Changing an antibody Fv against a bacterial nucleotidyltransferase

Target nucleotidyltransferase: MNEQLEKFLKVLKILLKKLDGIDFALLGTFNLSLQGIEIIPGDLDLLTDDEGIEKISQIFKSTVAKEKEVGYKETQFQIEGIEVHVVSNKKNSLRPQNFKKHLVWIEKEGLKIPCMSLESELSFYQQAGREKDRGKVRLIQERLQKLK

Starting antibody Fv: VH: DVQLQESGPSLVKPSQTLSLTCSVTGDSITIGYWSWIRKFPGNRLEYMGYVNYKGNTKYNPSLKSRISITRDTSKNQYYLDLNSVTTEDTATYYCANFLLDYWGQGTLVTVSA VL: DIVLTQSPATLSVTPGNSVSLSCRASQSLTLIVHWYQQKSHESPRLLIKYVFDLESGIPSRFSGSGSGTDFTLSINSVETEDFGMYFCQQSYWGIATFGGGTKLEIK

Here is the predicted structure of the unmutated complex.
């Protein structure tokens, strides 16, 4: 098992326990990695709603701010040296507002992990149109083609 | 709630510049992306472009170099300038946020001699 | 550029009947297709985001479907308030494009 993957799974186990009763989903590079894309995770990224981000910020004593590019709420903190970045899915977001309709459940090392679908991840990157994400768009498209 | 309101002249002569203002309340234009869209007679919609929180713009290539979108963050307003208009630019002009879930009421601009 | 072709251009229907409005894309899209209604003298109103996701406050008789190049807005049991223009829209790479629209009118 990749050493980086083991670190992220350990942090995710902590999060699953501490966030019990809060609706959230994994997104970003770790989500892509869990769904079979060869990519090195940077941060541990979570998607939630406005109620969830306020609860998470209280648990971890972190500050909620508005993200400047799209304007969703965000907070961040560290667990065992891993940066955890949480975003709220709200109006003016490039992600589906009812994110729970776009979940897939991934089982890994005894954990049931709520993850955003690769289709929803692709839709985000395609709409954002950022040059830095062209590689991710290609990798997700290739993965989706293999899964057909 | 976010509200957007267009303002500007309703009549512009050919070859002039069409200039419109969008006033935004309920959110700051220093966050996100802010768009202009127009609807032609015959019900065709055209996305014109946006200005974002940094003041960067992206324009529909069909408008070439005729379009300019600018902003004044102190007034929470952003602007459309469309140069060298013709009668084909007669349309209802809307401002809207990035994903187009908030729209202004629209303003009809007629280009006529 | 991505071209969206809506059909039919005009659809005449008796209230109570169901209809489907077609949107065909010039290339394969994922979830980035959205649907709007526009009634006379009103601004466009978002109905459905991301192919399937009904906006808050939109009646459940509206639904979206599709994948690849073919997308559909369905209205189950059309009501008199539903008459007007319907547009599909794609949001690829920051510049939106709209379909040409379908006019839904009373038969």
């Amino acid at each position: 098992m990749n050493e980086q993957l083991e670190k992220f799974l350990k942090v995710l186990k902590i999060l699953l326990k501490k966030l019990d009763g809060i609706d959230f989903a994994l997104l970003g590079t770790f989500n892509l990695s869990l769904q079979g894309i060869e990519i090195i995770p940077g941060d541990l990224d979570l998607l939630t709603d406005d109620e969830g981000i306020e609860k998470i910020s209280q648990i971890f004593k972190s500050t909620v701010a508005k993200e400047k590019e799209v304007g969703y709420k965000e907070t961040q903190f560290q667990i065992e040296g891993i940066e955890v970045h949480v975003v709220s899915n709200k109006k003016n977001s490039l992600r589906p507002q009812n994110f729970k309709k776009h979940l897939v459940w991934i089982e890994k090392e005894g954990l049931k992990i709520p993850c955003m679908s690769l289709e929803s991840e692709l839709s985000f990157y395609q709409q954002a149109g950022r040059e830095k994400d062209r590689g991710k768009v290609r990798l997700i498209q290739e993965r989706l083609q293999k899964l057909k | 709630d976010v509200q957007l309101q267009e303002s500007g002249p309703s009549l512009v002569k050919p070859s002039q510049t069409l200039s419109l203002t969008c006033s935004v309340t309920g959110d700051s234009i220093t966050i996100g992306y802010w768009s202009w869209i127009r609807k032609f007679p015959g019900n065709r919609l055209e996305y014109m472009g946006y200005v974002n929180y940094k003041g960067n713009t992206k324009y529909n290539p069909s408008l070439k170099s005729r379009i300019s979108i600018t902003r004044d963050t102190s007034k929470n307003q952003y602007y459309l300038d469309l140069n060298s208009v013709t009668t084909e630019d007669t349309a209802t002009y809307y401002c809207a946020n990035f994903l187009l879930d908030y729209w202004g009421q629209g303003t009809l601009v007629t280009v006529s001699a | 550029d991505i071209v969206l072709t809506q059909s039919p251009a005009t659809l005449s229907v008796t209230p109570g009947n169901s209809v489907s409005l077609s949107c065909r894309a010039s290339q394969s899209l994922t979830l980035i297709v959205h649907w709007y209604q526009q009634k006379s003298h009103e601004s466009p109103r978002l109905l459905i985001k991301y192919v399937f996701d009904l906006e808050s406050g939109i009646p459940s008789r509206f639904s979206g479907s599709g994948s690849g190049t073919d997308f559909t807005l369905s209205i189950n049991s059309v009501e008199t308030e539903d008459f007007g223009m319907y547009f599909c829209q794609q949001s690829y790479w920051g510049i939106a494009t709209f379909g040409g629209g379908t006019k839904l009118e009373i038969k």

The site includes a target strand and loop at Lys66 to Gly71, a loop at Lys91 to Pro96, and helical surfaces around Lys101, His102 and Glu119 to Gln127. At the start, the heavy chain meets the first two regions, while the light chain covers the helices and reaches target Arg95 and Pro96. Numbering is sequential along each chain and follows no antibody scheme. All structures and binding effects here are computed predictions, not measurements.

Step 1. Q: What does heavy-chain D101Y do to the starting design? A: It is predicted to strengthen binding greatly, and becomes the running best. In CDR-H3, aspartate only grazes target Lys91 and Asn92. Tyrosine packs against both and hydrogen-bonds to the Lys91 backbone, while light-chain Glu55 gains a salt bridge to that lysine. The larger ring probably fills space that aspartate leaves open.

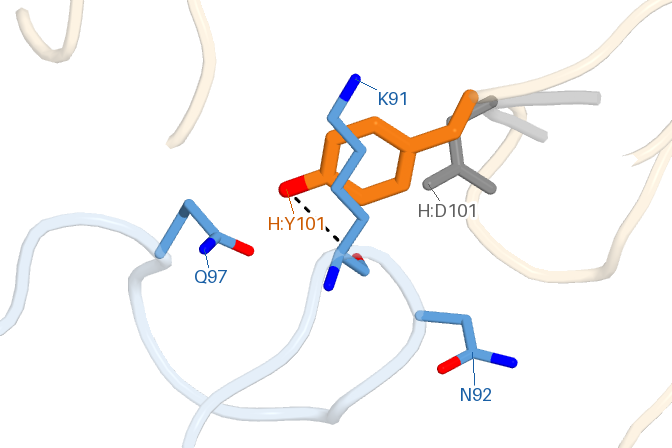
Heavy-chain D101Y near target Lys91 and Asn92, with the old side chain gray, the new one orange and target residues blue. The close-ups each come from a single predicted structure, whose polar contacts are dashed; the description keeps to bonds found in a majority of the models.

Step 2. Q: How does heavy-chain L99S fare against the running best? A: Predicted binding is sharply reduced, so leucine stays. This CDR-H3 position trades packing against target Leu94 for a hydrogen bond to the Asn92 backbone. Light-chain Tyr50 gains a bond to the target Arg95 backbone, but the hydrogen bond and salt bridge from step 1 disappear. The new bonds apparently cannot repay these losses.

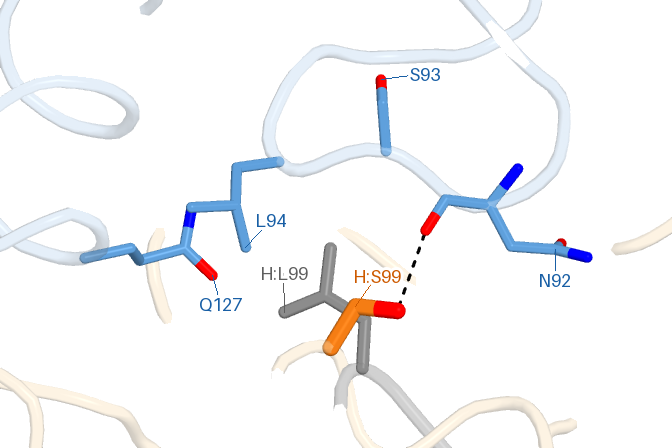
Heavy-chain L99S with target Asn92, Ser93 and Leu94.

Step 3. Q: What happens when heavy-chain D27Q and light-chain I32H come together? A: The pair is predicted to weaken binding greatly and is dropped. Beforehand, heavy-chain Asp27 in CDR-H1 lies just within reach of target Lys66 and Asn92, and light-chain Ile32 in CDR-L1 rests against target Ser123 and Gln127. The variant cannot be placed reliably on the target, and this step cannot separate the two changes.

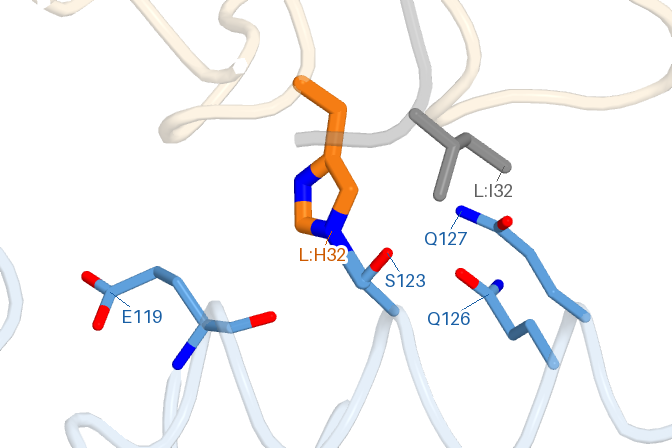
Light-chain I32H with target Ser123, Gln126 and Gln127.

Step 4. Q: What is the effect of heavy-chain F98R? A: Predicted binding is reduced, and phenylalanine is retained. Its ring, in CDR-H3, lies against target Leu94, whereas arginine hydrogen-bonds to the backbone of target Gln127 and Ala128. CDR-H1 gains contacts with target Lys68 and Glu69, but light-chain Tyr50 and Ser91 both lose their hydrogen bonds to target Gln127. Arginine may be disturbing an already well-paired polar site.

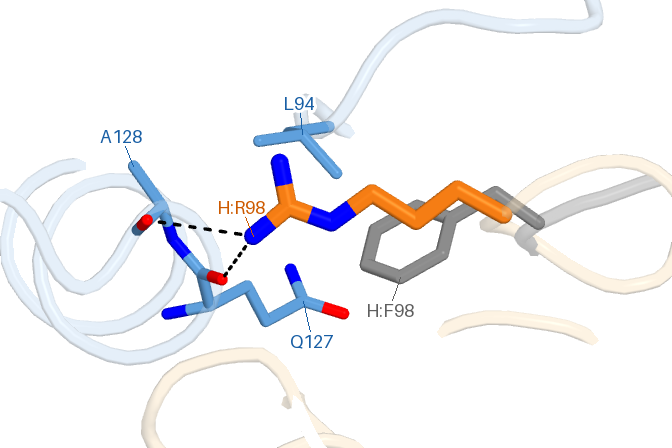
Heavy-chain F98R with target Leu94, Gln127 and Ala128.

Step 5. Q: What does heavy-chain D27Q do alone? A: It is predicted to weaken binding greatly and is set aside. No dependable pose emerges, so step 3 need not reflect any harm from light-chain I32H. Aspartate's slight contacts do not explain so large an effect, though its negative charge may attract target Lys66 in a way neutral glutamine cannot.

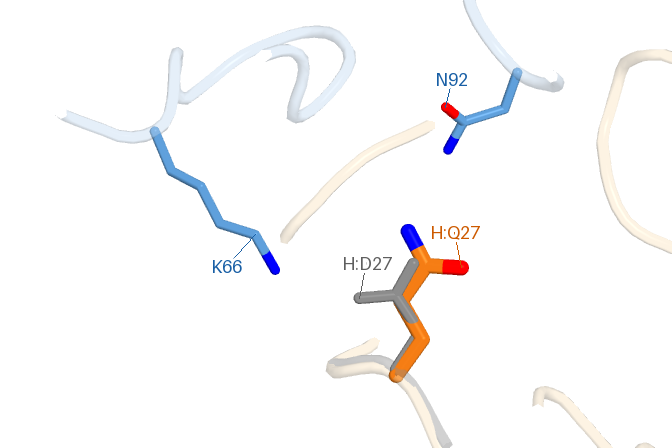
Heavy-chain D27Q, laid onto the earlier design's pose, with target Lys66 and Asn92.

Step 6. Q: How do heavy-chain T30I and light-chain I32A fare together? A: Predicted binding is much reduced, and neither is kept. Heavy-chain Thr30 in CDR-H1 only brushes target Lys68, while light-chain Ile32 packs against target Ser123 and Gln127. Alanine would plausibly leave a gap at that helix, but the variant's placement is uncertain and either change could be responsible.

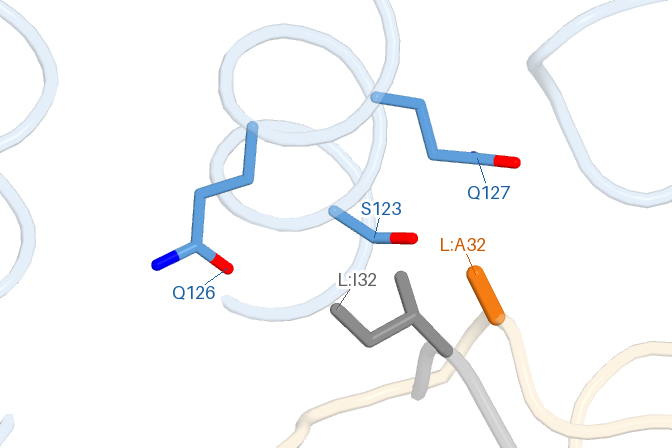
Light-chain I32A with target Ser123, Gln126 and Gln127.

Step 7. Q: What follows from light-chain Y50F with light-chain S91A? A: Together they are predicted to weaken binding severely, so the running best stands. Light-chain Tyr50 in CDR-L2 and Ser91 in CDR-L3 both hydrogen-bond to target Gln127, and each change removes a hydroxyl. Leaving that target amide without its partners is a likely cost, although there is no reliable pose to confirm it.

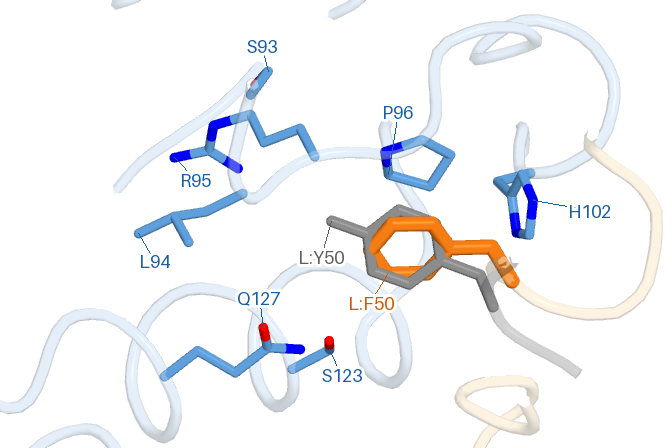
Light-chain Y50F with target Arg95, Pro96 and Gln127.

Step 8. Q: What about heavy-chain F98V with light-chain T30Q? A: Predicted binding is greatly reduced, and both are discarded. In the running best, heavy-chain Phe98 meets target Leu94, and light-chain Thr30 in CDR-L1 sits against target Glu119 and Leu122. Valine may be too short for the first site, or glutamine too long and polar for the second. The modelled complex is too uncertain to tell.

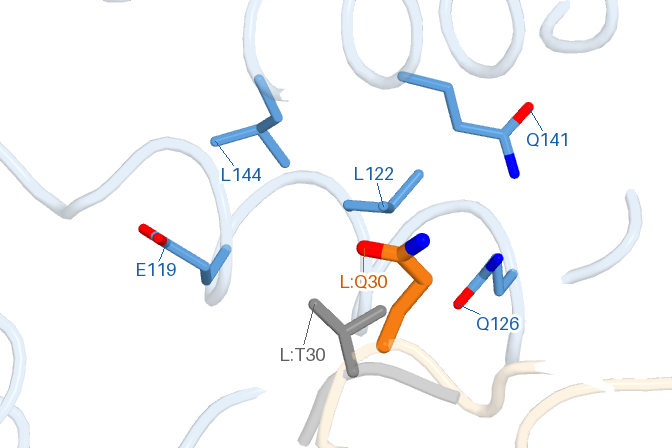
Light-chain T30Q, laid onto the earlier design's pose, with target Glu119 and Leu122.

Step 9. Q: How does the design respond to heavy-chain Y102H and light-chain L31Q? A: The pair is predicted to weaken binding greatly and is not carried forward. Heavy-chain Tyr102 in CDR-H3 hardly reaches target Lys91, but light-chain Leu31 in CDR-L1 nestles among target His102, Glu119, Ser120 and Ser123. Losing that nonpolar fit is a plausible cause, though neither change is isolated and the new contacts are unresolved.

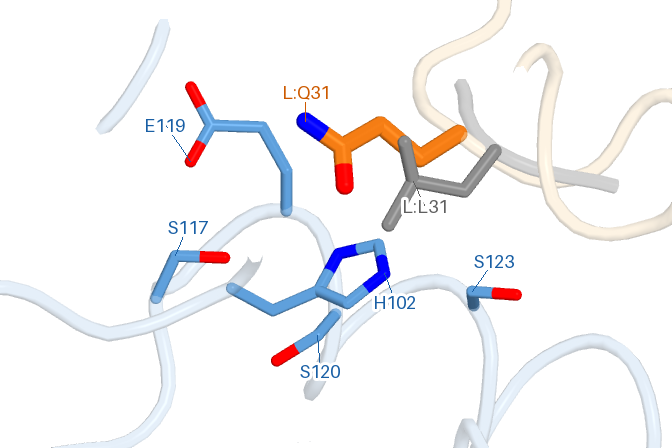
Light-chain L31Q with target His102, Glu119, Ser120 and Ser123.

Step 10. Q: What does heavy-chain Y101Q do? A: Predicted binding is reduced, so tyrosine remains. Glutamine hydrogen-bonds to the target Asn92 backbone but gives up the packing against Lys91 and Asn92 and the bond to the Lys91 backbone. Light-chain Glu55 also loses its salt bridge. With both aspartate and glutamine trailing tyrosine, the broad ring seems to matter more than polarity alone.

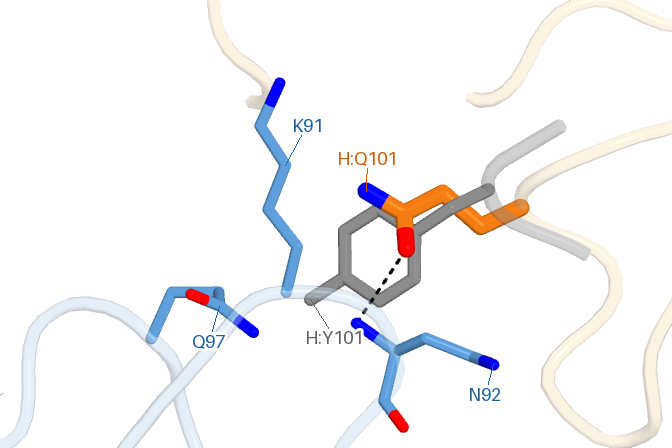
Heavy-chain Y101Q with target Lys91 and Asn92.

Step 11. Q: How do light-chain Y50I and S91M compare with the running best? A: They are predicted to weaken binding and are left behind. Isoleucine still packs against target Arg95 and Pro96, and methionine against target Gln127, but both hydrogen bonds to Gln127 vanish. Some heavy-chain contacts also rearrange. Alongside step 7, this suggests that packing does not fully replace polar partners for that glutamine.

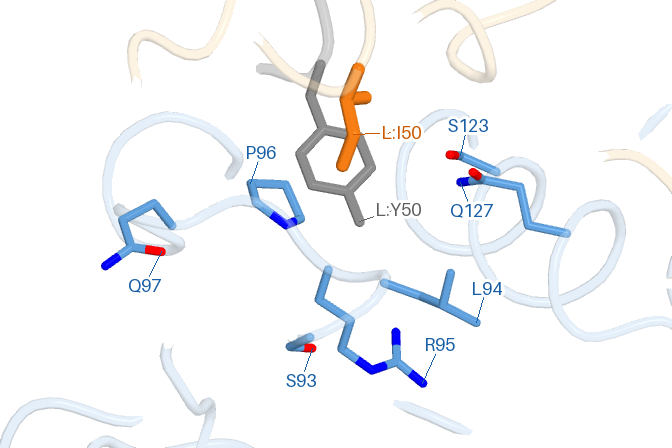
Light-chain Y50I with target Arg95, Pro96 and Gln127.

Step 12. Q: What comes of heavy-chain Y33G? A: Predicted binding is essentially unchanged, and the running best keeps tyrosine. Glycine removes this CDR-H1 residue's hydrogen bond to target Glu69, and heavy-chain Phe98 loses its packing against target Leu94. Neither contact appears decisive here, so a visible interaction is not necessarily a needed one.

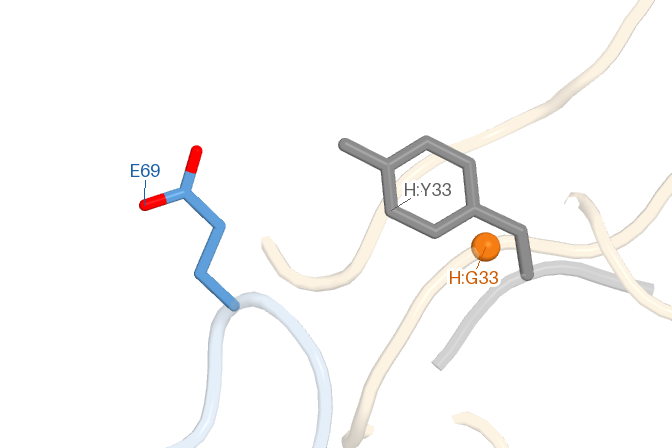
Heavy-chain Y33G with target Glu69.

Step 13. Q: What do heavy-chain I31R and Y53H do together? A: Predicted binding is sharply reduced, and the pair is dropped. Heavy-chain Ile31 in CDR-H1 packs against target Lys66 and Val70, whereas arginine merely skims the stretch from Lys66 to Gly71. In CDR-H2, histidine keeps tyrosine's contact with target Glu69 but loses Lys68. Poorer packing, or added positive charge near the target lysines, could account for the result.

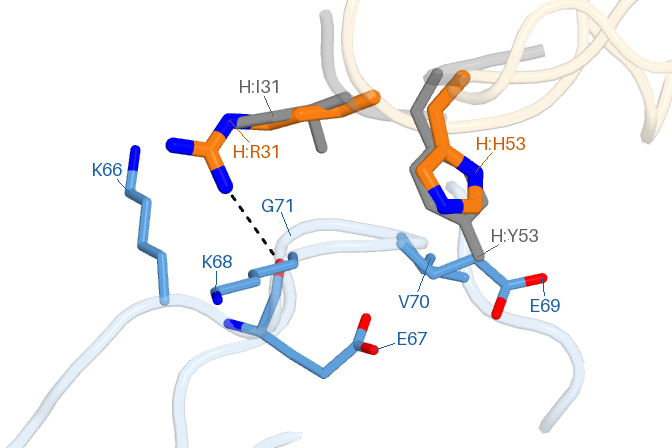
Heavy-chain I31R and Y53H with target Lys66 to Gly71.

Step 14. Q: What happens with light-chain T30V and G94S? A: Predicted binding is improved, and both join the running best. Valine keeps threonine's packing against target Glu119 and Leu122, with a similar shape but no hydroxyl. In CDR-L3, glycine scarcely meets target Gln127, while serine hydrogen-bonds to its backbone. The gain could come from that bond, a more nonpolar neighbor for target Leu122, or both.

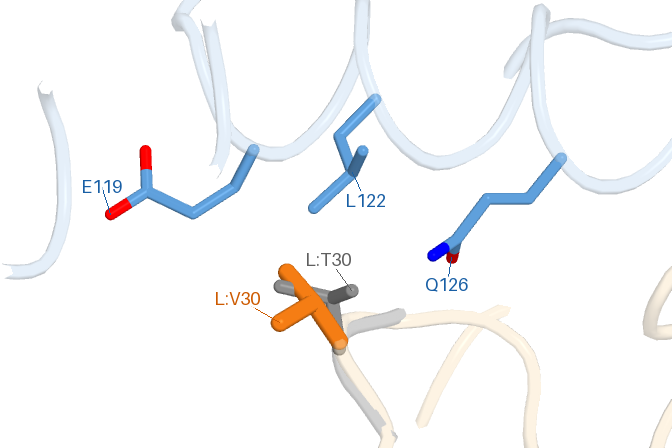
Light-chain T30V with target Glu119, Leu122 and Gln126.

Step 15. Q: How does heavy-chain L99N fare with light-chain S91N? A: Predicted binding is about the same, so neither is adopted. Heavy-chain Asn99 gives up target Leu94 but packs against Asn92 and hydrogen-bonds to the backbone of Lys91, Asn92 and Ser93. Light-chain Asn91 preserves serine's bond and packing with target Gln127. The wider backbone network may offset the lost leucine, as the serine of step 2 does not, though contacts elsewhere also shift.

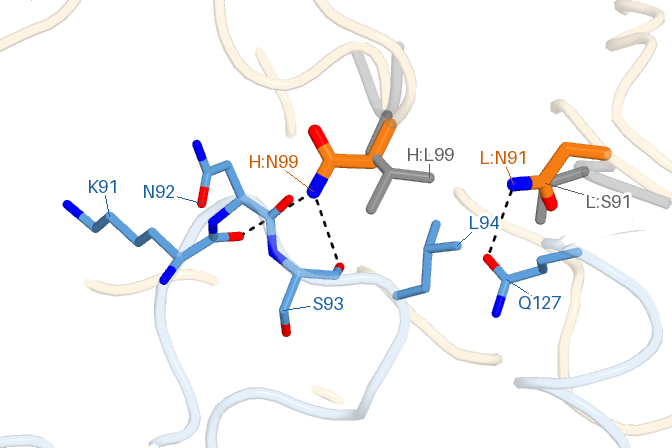
Heavy-chain L99N and light-chain S91N with target Lys91 to Leu94 and Gln127.

Step 16. Q: What is the effect of heavy-chain Y102D with light-chain F52S? A: The pair is predicted to strengthen binding and is carried forward. Aspartate turns tyrosine's marginal contact with target Lys91 into a salt bridge. In CDR-L2, phenylalanine has no steady contact, whereas serine hydrogen-bonds to target Lys101 through both backbone and side chain, and light-chain Asp53 gains a salt bridge to that lysine. Light-chain Glu55 loses its bridge to target Lys91, and heavy-chain Asn97 its bond to target Asn92. Better pairing with the lysines probably outweighs those losses, but neither change can be credited alone.

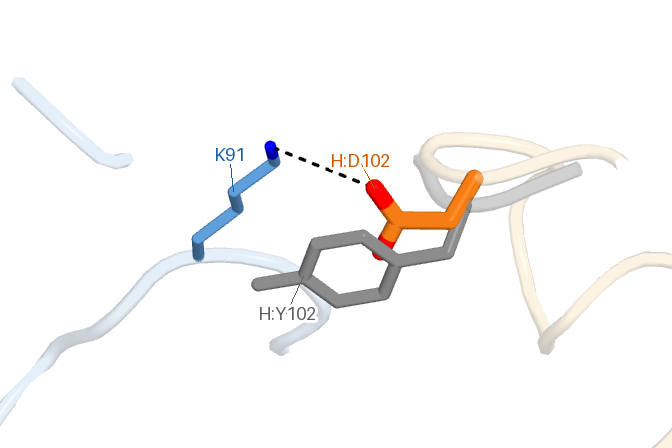
Heavy-chain Y102D with target Lys91.

The best design overall comes from step 16: VH: DVQLQESGPSLVKPSQTLSLTCSVTGDSITIGYWSWIRKFPGNRLEYMGYVNYKGNTKYNPSLKSRISITRDTSKNQYYLDLNSVTTEDTATYYCANFLLYDWGQGTLVTVSA VL: DIVLTQSPATLSVTPGNSVSLSCRASQSLVLIVHWYQQKSHESPRLLIKYVSDLESGIPSRFSGSGSGTDFTLSINSVETEDFGMYFCQQSYWSIATFGGGTKLEIK

It carries heavy-chain D101Y and Y102D and light-chain T30V, F52S and G94S. Its predicted binding is greatly improved over the start, and its interface is modelled with confidence.

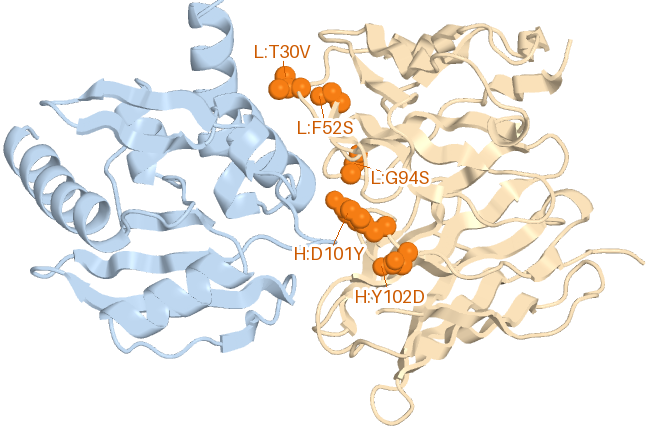
The whole final complex, with the target pale blue, the binder pale orange and side chains that differ from the start as orange spheres.

What does this target want from a binder? At target Lys91 and Asn92, the predictions most clearly favor the broad ring of heavy-chain Tyr101. They also favor, as a pair, acidic heavy-chain Asp102 facing target Lys91 and small, polar light-chain Ser52 facing target Lys101.

Around target Gln127, they favor hydrogen-bonding side chains: light-chain Tyr50, Ser91 (or perhaps asparagine) and Ser94, whose gain is shared with Val30. Nonpolar light-chain Val30, Leu31 and Ile32 cover the same helix, although their individual worth is untested. Heavy-chain Phe98 and Leu99 cover target Leu94, heavy-chain Ile31 and Tyr53 pack along target Lys66 to Val70, and heavy-chain Asp27 forms a salt bridge with target Lys66 in the final model.

The predictions argue against replacing heavy-chain Asp27 with its neutral alternative glutamine, stripping target Gln127 of polar partners, or trading established packing for an isolated backbone hydrogen bond. Both designs that add an arginine also fare worse, whereas acidic residues beside the target's lysines are a recurring feature of the best predicted interface.